# Substitutions in a minibinder against an OmpR/PhoB-type domain

The target is an OmpR/PhoB-type domain-containing protein from the Patescibacteria group, possibly represented here by just one domain.

Target sequence: MTGSRTQLHFEENQIFLADLGIDFYFTKGEKQVLKLLITQKPMLTTRTQIAEALWNHTNEDYTDWALDQAIKRLRSKLVRLGLTANYIKTAKGKGYYVAC

The binder is a 69-residue minibinder that starts as: SFFLRLKMLRFVQEMVKNGEGAKLSVESFEKYFSELGKSKEFEEFLKTPDNKEFIEEVIEAGKRYKESQ

The two are predicted to dock like this:
């Protein structure tokens, strides 16, 4: 609504879009990845940290492909909320971050 | 379109908060927008494939959501 960029924030272990709680929209793994990115912004979250957030609780092995697909899906979901495709930014070969 | 998406997200959030996520459907959205006097806007929203996919996505998300996740 304002002229400022649409942002997500984490408060009391919940994801908000402005004043609207939207935890329902994300899987548990997606919520954990967003928590890392948002709380560490603008610092890098490594690919290892993201993989651990997504799969550490499941004993599943993962591939770089699976991680890339998970980020792609998460970006698509964020675009549907009115955020930009590059809200989550890539540090190629290293990981991802959200700008300040 | 973004304004309508926010209203849909708020409706889903209220439904899941009240333990009524299982009642989410295209029909529940139709009723909601009818009560707001926005049936025509909702009907037009559904004509765009991306908008239709959004509605299906948020319905499924609301149905799956458990309060204590």

The site on the target includes the aromatic F24 and Y25, acidic D23, basic R80 and nonpolar L81, all in helices, along with loop residues such as D19, L20 and G82. Binder helix 1 lies against target L20, F24 and L81, helix 4 meets F24, Y25 and R80, and the binder's loop residue Y65 rests on D23 and F24.

All structures and outcomes here are computational predictions, with no experiment behind them. Every substitution is in the binder, and each variant is compared with the working design, the best one so far.

## E53Q, F54S and V58A

With E53Q, F54S and V58A in helix 4, predicted affinity falls sharply. Originally, E53 forms a salt bridge with target R80, F54 lies against that arginine, and V58 meets target Y25. The variant cannot be placed reliably, plausibly because it gives up charge and nonpolar surface together.

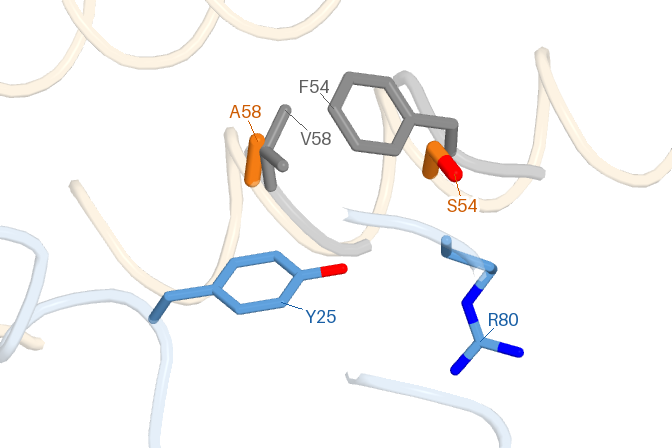
F54S and V58A near target Y25 and R80, with old side chains gray, new ones orange and target residues blue. In every panel, a dashed line is a polar contact in that particular model; the text counts only contacts that most of the models share.

## R5K and L9R

The variant with R5K and L9R is expected to be a much weaker binder. In the starting helix 1, R5 hydrogen-bonds to the backbone of target R80, and L9 sits against target F24 and L81. No dependable binding mode emerges afterwards. A charge in that nonpolar patch is probably costly, though its effect is not isolated.

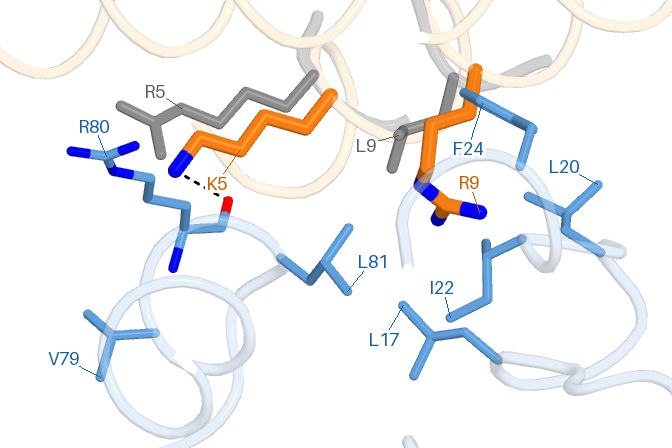
L9R and R5K among target L20, F24, R80 and L81.

## R5F, L9Y and E57D

Predicted affinity decreases steeply with R5F, L9Y and E57D, and the binder's placement becomes uncertain. Phenylalanine cannot supply R5's hydrogen bond, and tyrosine may crowd L9's space. In helix 4, aspartate may be too short to preserve E57's hydrogen bond to target Y25 and salt bridge to target R80.

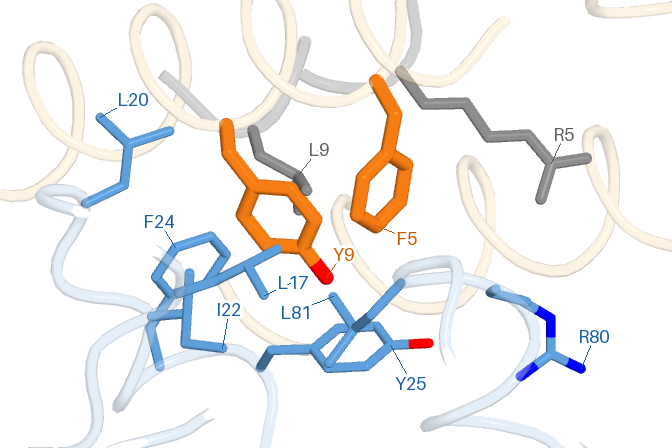
L9Y and R5F beside target L20, F24, R80 and L81.

## F2L and L9A

The modelled interface improves with F2L and L9A, and both enter the working design. L2 covers target L81 and G82 as phenylalanine did, while A9 keeps target F24 but loses L81. Binder Q13 shifts from target L20 to G21, and V58 gains target F24. Smaller side chains may let helix 1 settle better, although neither substitution can be credited alone.

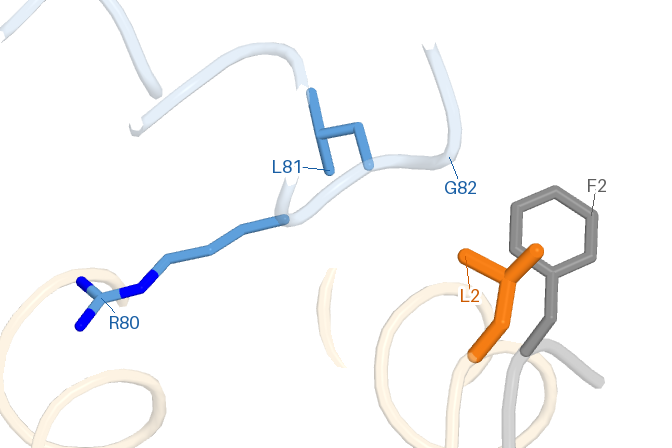
F2L beside target R80, L81 and G82.

## Q13E and A61M

Q13E with A61M leaves predicted affinity about the same, so the working design stands. In helix 1, E13 trades target F24 for L20 and hydrogen-bonds to the G21 backbone. In helix 4, methionine extends beyond alanine's contact with target F24 to Y25, F26 and T27. Binder E57 loses its hydrogen bond to Y25, so gains and losses may cancel.

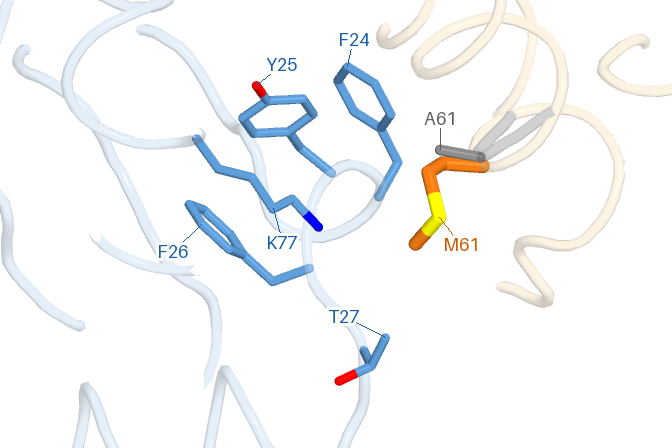
A61M with target F24, Y25, F26 and T27.

## V58L and A61M

The modelled interface is no better or worse with V58L and A61M, and this pair is set aside. L58 touches target F24 and Y25 just as valine does, and M61 again spans F24 through T27. Binder Q13 gains target L20, while A9 loses F24. The broader contact brings no evident benefit here.

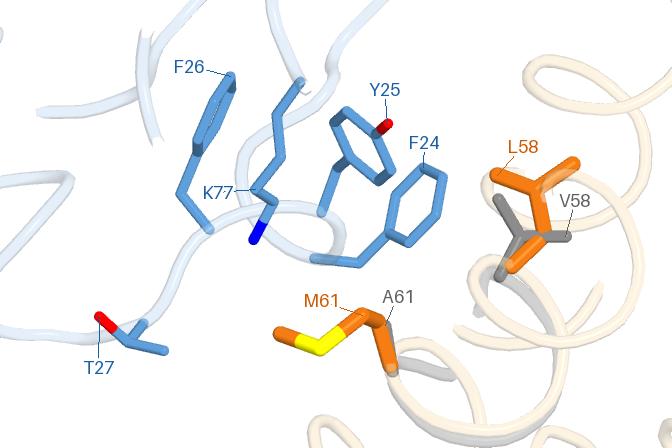
A61M and V58L near target F24, Y25, F26 and T27.

## Q13E, V16I and A61M

Predicted affinity rises with Q13E, V16I and A61M, and all are carried forward. In helix 1, V16 only grazes target F24, whereas the larger isoleucine rests against it. E13 again bonds to the target G21 backbone, and M61 covers F24 through T27. Elsewhere, binder R5 lies against target R80, Y65 gains a hydrogen bond to target Q14, and E57 exchanges its hydrogen bond to target Y25 for a salt bridge with K77.

Only V16I separates this variant from the neutral Q13E and A61M pair, so it makes the difference in this background. It may replace the F24 contact that position 13 gives up.

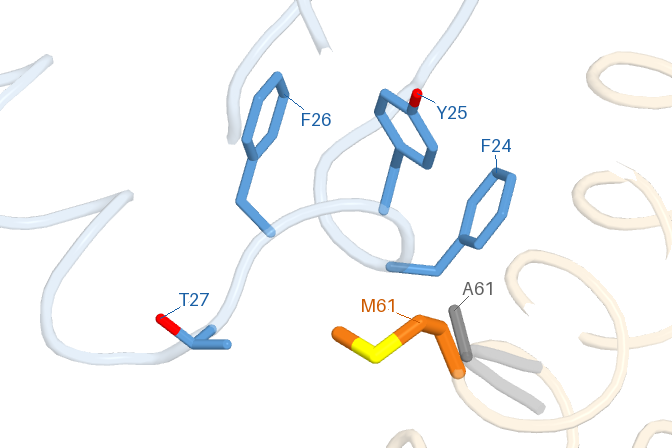
A61M alongside target F24, Y25, F26 and T27.

## E30K and P49K

E30K in helix 2 and P49K in helix 4 leave predicted affinity essentially unchanged and are not kept. Neither position holds a lasting contact with the target before or after, which probably explains why the added positive charge matters little.

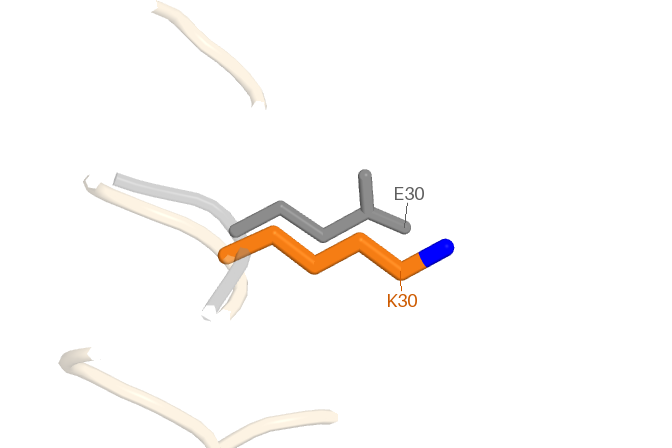
E30K, with no target residue near enough to show.

## L2Y, E53D and Y65F

The modelled interface deteriorates badly with L2Y, E53D and Y65F. Y2 retains target G82 but loses L81, and the shorter D53 scarcely reaches target R80, giving up the salt bridge. F65 still rests on target D23 and F24 but, lacking a hydroxyl, loses the hydrogen bonds to Q14 and D23. Binder E57 also swaps its K77 bridge for a hydrogen bond to target Y25. Several losses may add up.

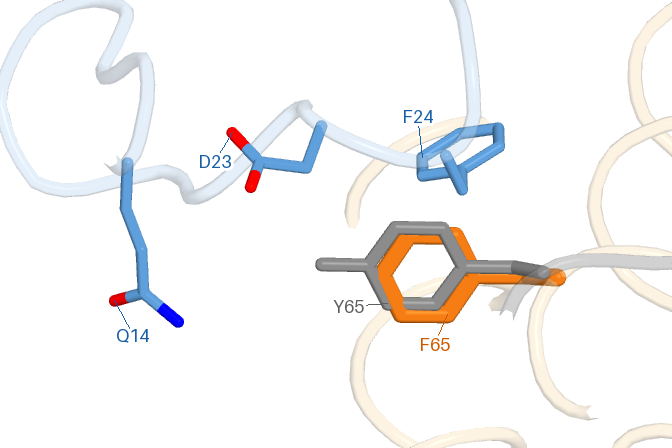
Y65F beside target Q14, D23 and F24.

## K52R and I55V

Predicted affinity holds steady with K52R and I55V, and neither is adopted. These conservative substitutions lie in helix 4, but neither the old nor the new side chains consistently touch the target.

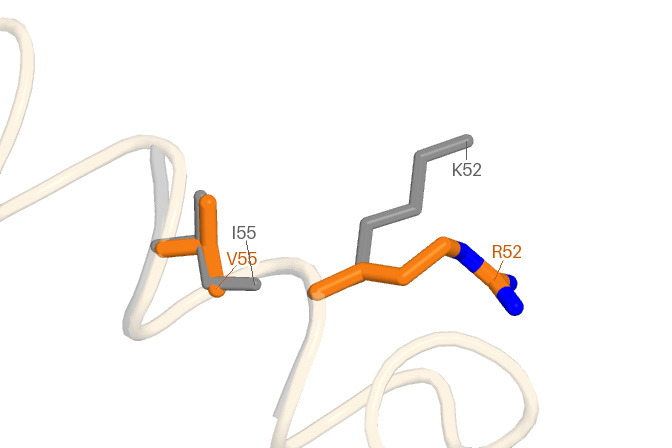
K52R and I55V, with no target residue within drawing range.

## A9L and M61A

Restoring starting residues through A9L and M61A is expected to give a weaker binder. L9 adds target F24 to its L20 contact, but A61 keeps only F24, releasing Y25, F26 and T27. Binder F54 also loses target L81, V58 loses F24, and Y65 loses its bond to Q14. Leucine may hold the binder slightly away, methionine's reach may be missed, or both.

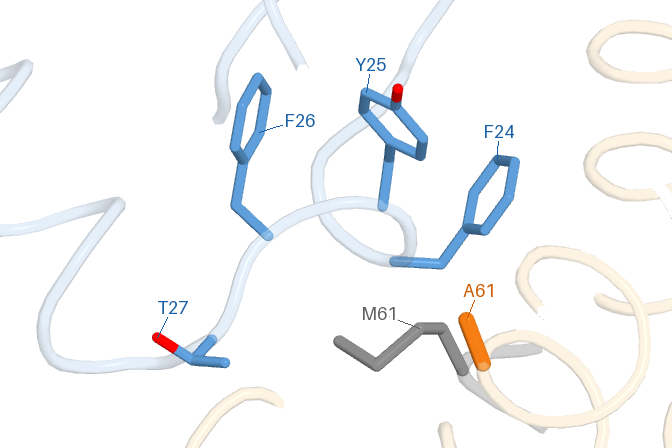
M61A with target F24, Y25, F26 and T27.

## E13D and F54H

With E13D and F54H, predicted affinity falls far below that of the working design. D13 touches target G21 without the backbone hydrogen bond. F54 spans target Y25, R80 and L81, while the smaller, more polar histidine keeps only Y25. Salt bridges from binder D50 and E53 to R80 and from E57 to K77 also vanish, suggesting that helix 4 is less well seated.

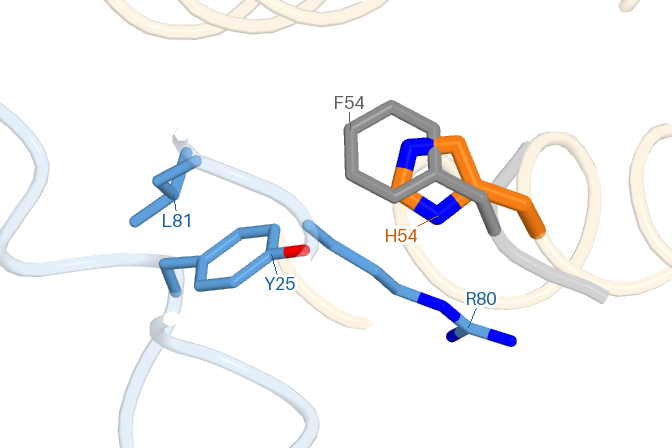
F54H near target Y25, R80 and L81.

## L6W and Y65R

Predicted affinity decreases with L6W and Y65R. In helix 1, L6 only brushes the target, whereas tryptophan lies against target L17 and L20 and hydrogen-bonds to the L81 backbone. R65 loses tyrosine's bond to target Q14 but forms a salt bridge and a backbone hydrogen bond with D23. These mostly favorable-looking contacts do not explain the decline.

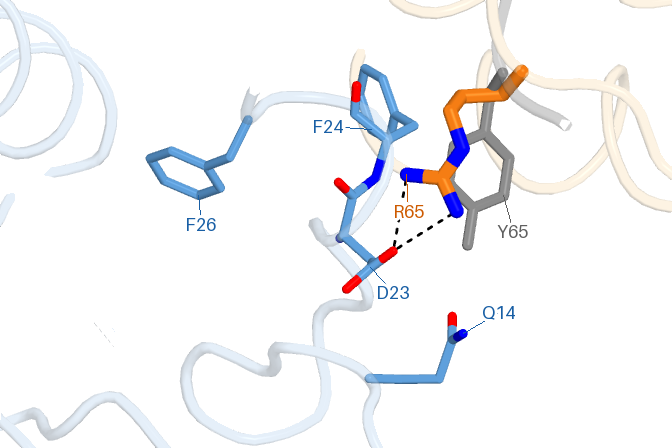
Y65R beside target Q14, D23, F24 and F26.

## E35K, D50E and V58L

E35K, D50E and V58L make no appreciable difference to predicted affinity and are left out. Position 35 in helix 2 has no persistent target contact, and L58 preserves valine's contacts with target F24 and Y25. Binder positions 50 and 53 both lose their salt bridges to target R80, suggesting that these are dispensable here, perhaps because water competes for the charges.

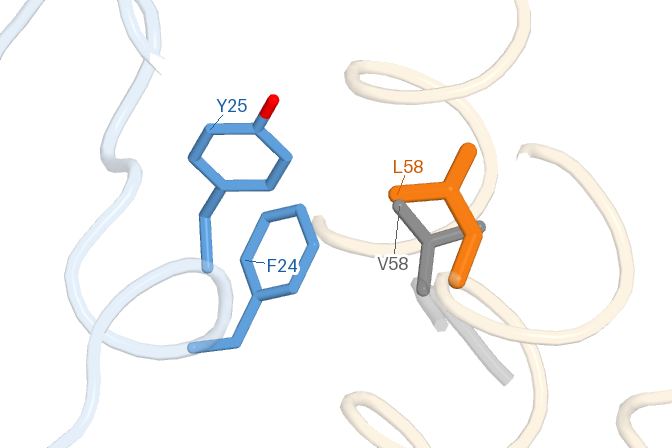
V58L next to target F24 and Y25.

## E13H, E53D and Y65R

A far weaker binder is expected from E13H, E53D and Y65R. H13 loses the hydrogen bond to target G21, and D53 again falls short of bridging to target R80. R65 bonds to the target backbone at D23, F24 and F26 but no longer to Q14. Since losing the R80 bridge is tolerated elsewhere, positions 13 and 65 may matter more.

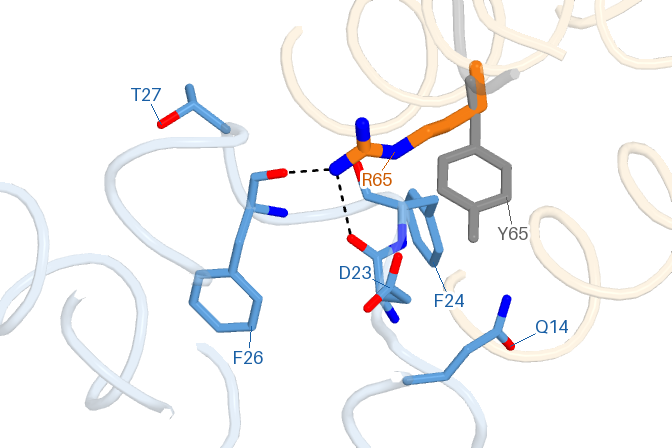
Y65R among target Q14, D23, F24, F26 and T27.

## F54Y, E57M and Y65Q

The modelled interface deteriorates severely with F54Y, E57M and Y65Q, leaving no trustworthy bound arrangement. In the working design, E57 forms salt bridges with target R73, K77 and R80, which neutral methionine cannot do. Y54 adds a hydroxyl to the ring beside target Y25 and L81, and Q65 removes the ring that rests on target F24. Any of these could contribute.

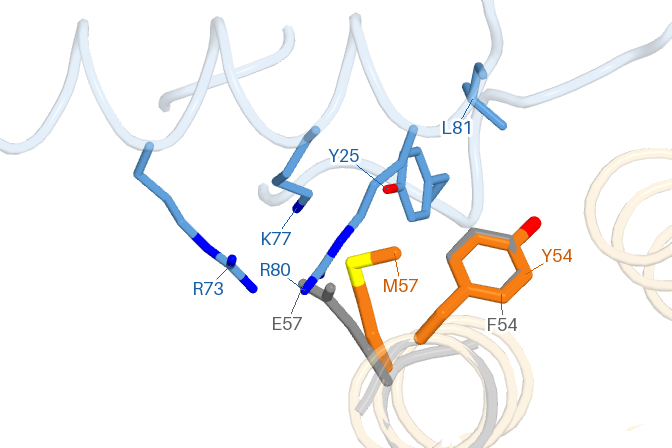
F54Y and E57M laid onto the working design's pose, near target Y25, R73, K77, R80 and L81.

## F2L, L9A, Q13E, V16I and A61M together

The best design overall carries these five substitutions and is expected to be a much stronger binder than the starting design.

Final sequence: SLFLRLKMARFVEEMIKNGEGAKLSVESFEKYFSELGKSKEFEEFLKTPDNKEFIEEVIEMGKRYKESQ

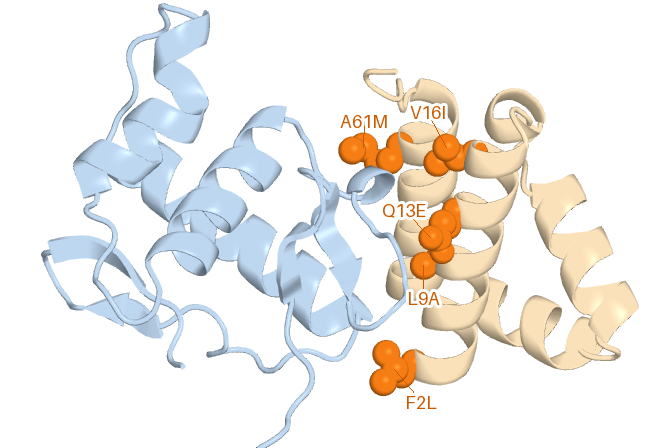
The final complex, with the target pale blue, the binder pale orange and side chains that differ from the start as orange spheres.

The predictions favor nonpolar coverage of target F24 and Y25, supplied by binder V12, I16, F54, M61 and valine or leucine at 58. Isoleucine at 16 has the clearest individual support, in the presence of E13 and M61. Toward target L20 and L81, the smaller pairing of leucine at 2 and alanine at 9 is preferred.

Around this patch, the favored polar residues are glutamate at 13 for the target G21 backbone, glutamate at 57 for target R73, K77 and R80, and tyrosine at 65 for target Q14 and D23. The salt bridges from binder positions 50 and 53 appear less important.

Although the evidence comes from combined substitutions, the predictions argue against bulky or charged residues at 9, more polar replacements for F54, shortening or neutralizing E13 and E57, and removing either the ring or the hydroxyl of Y65.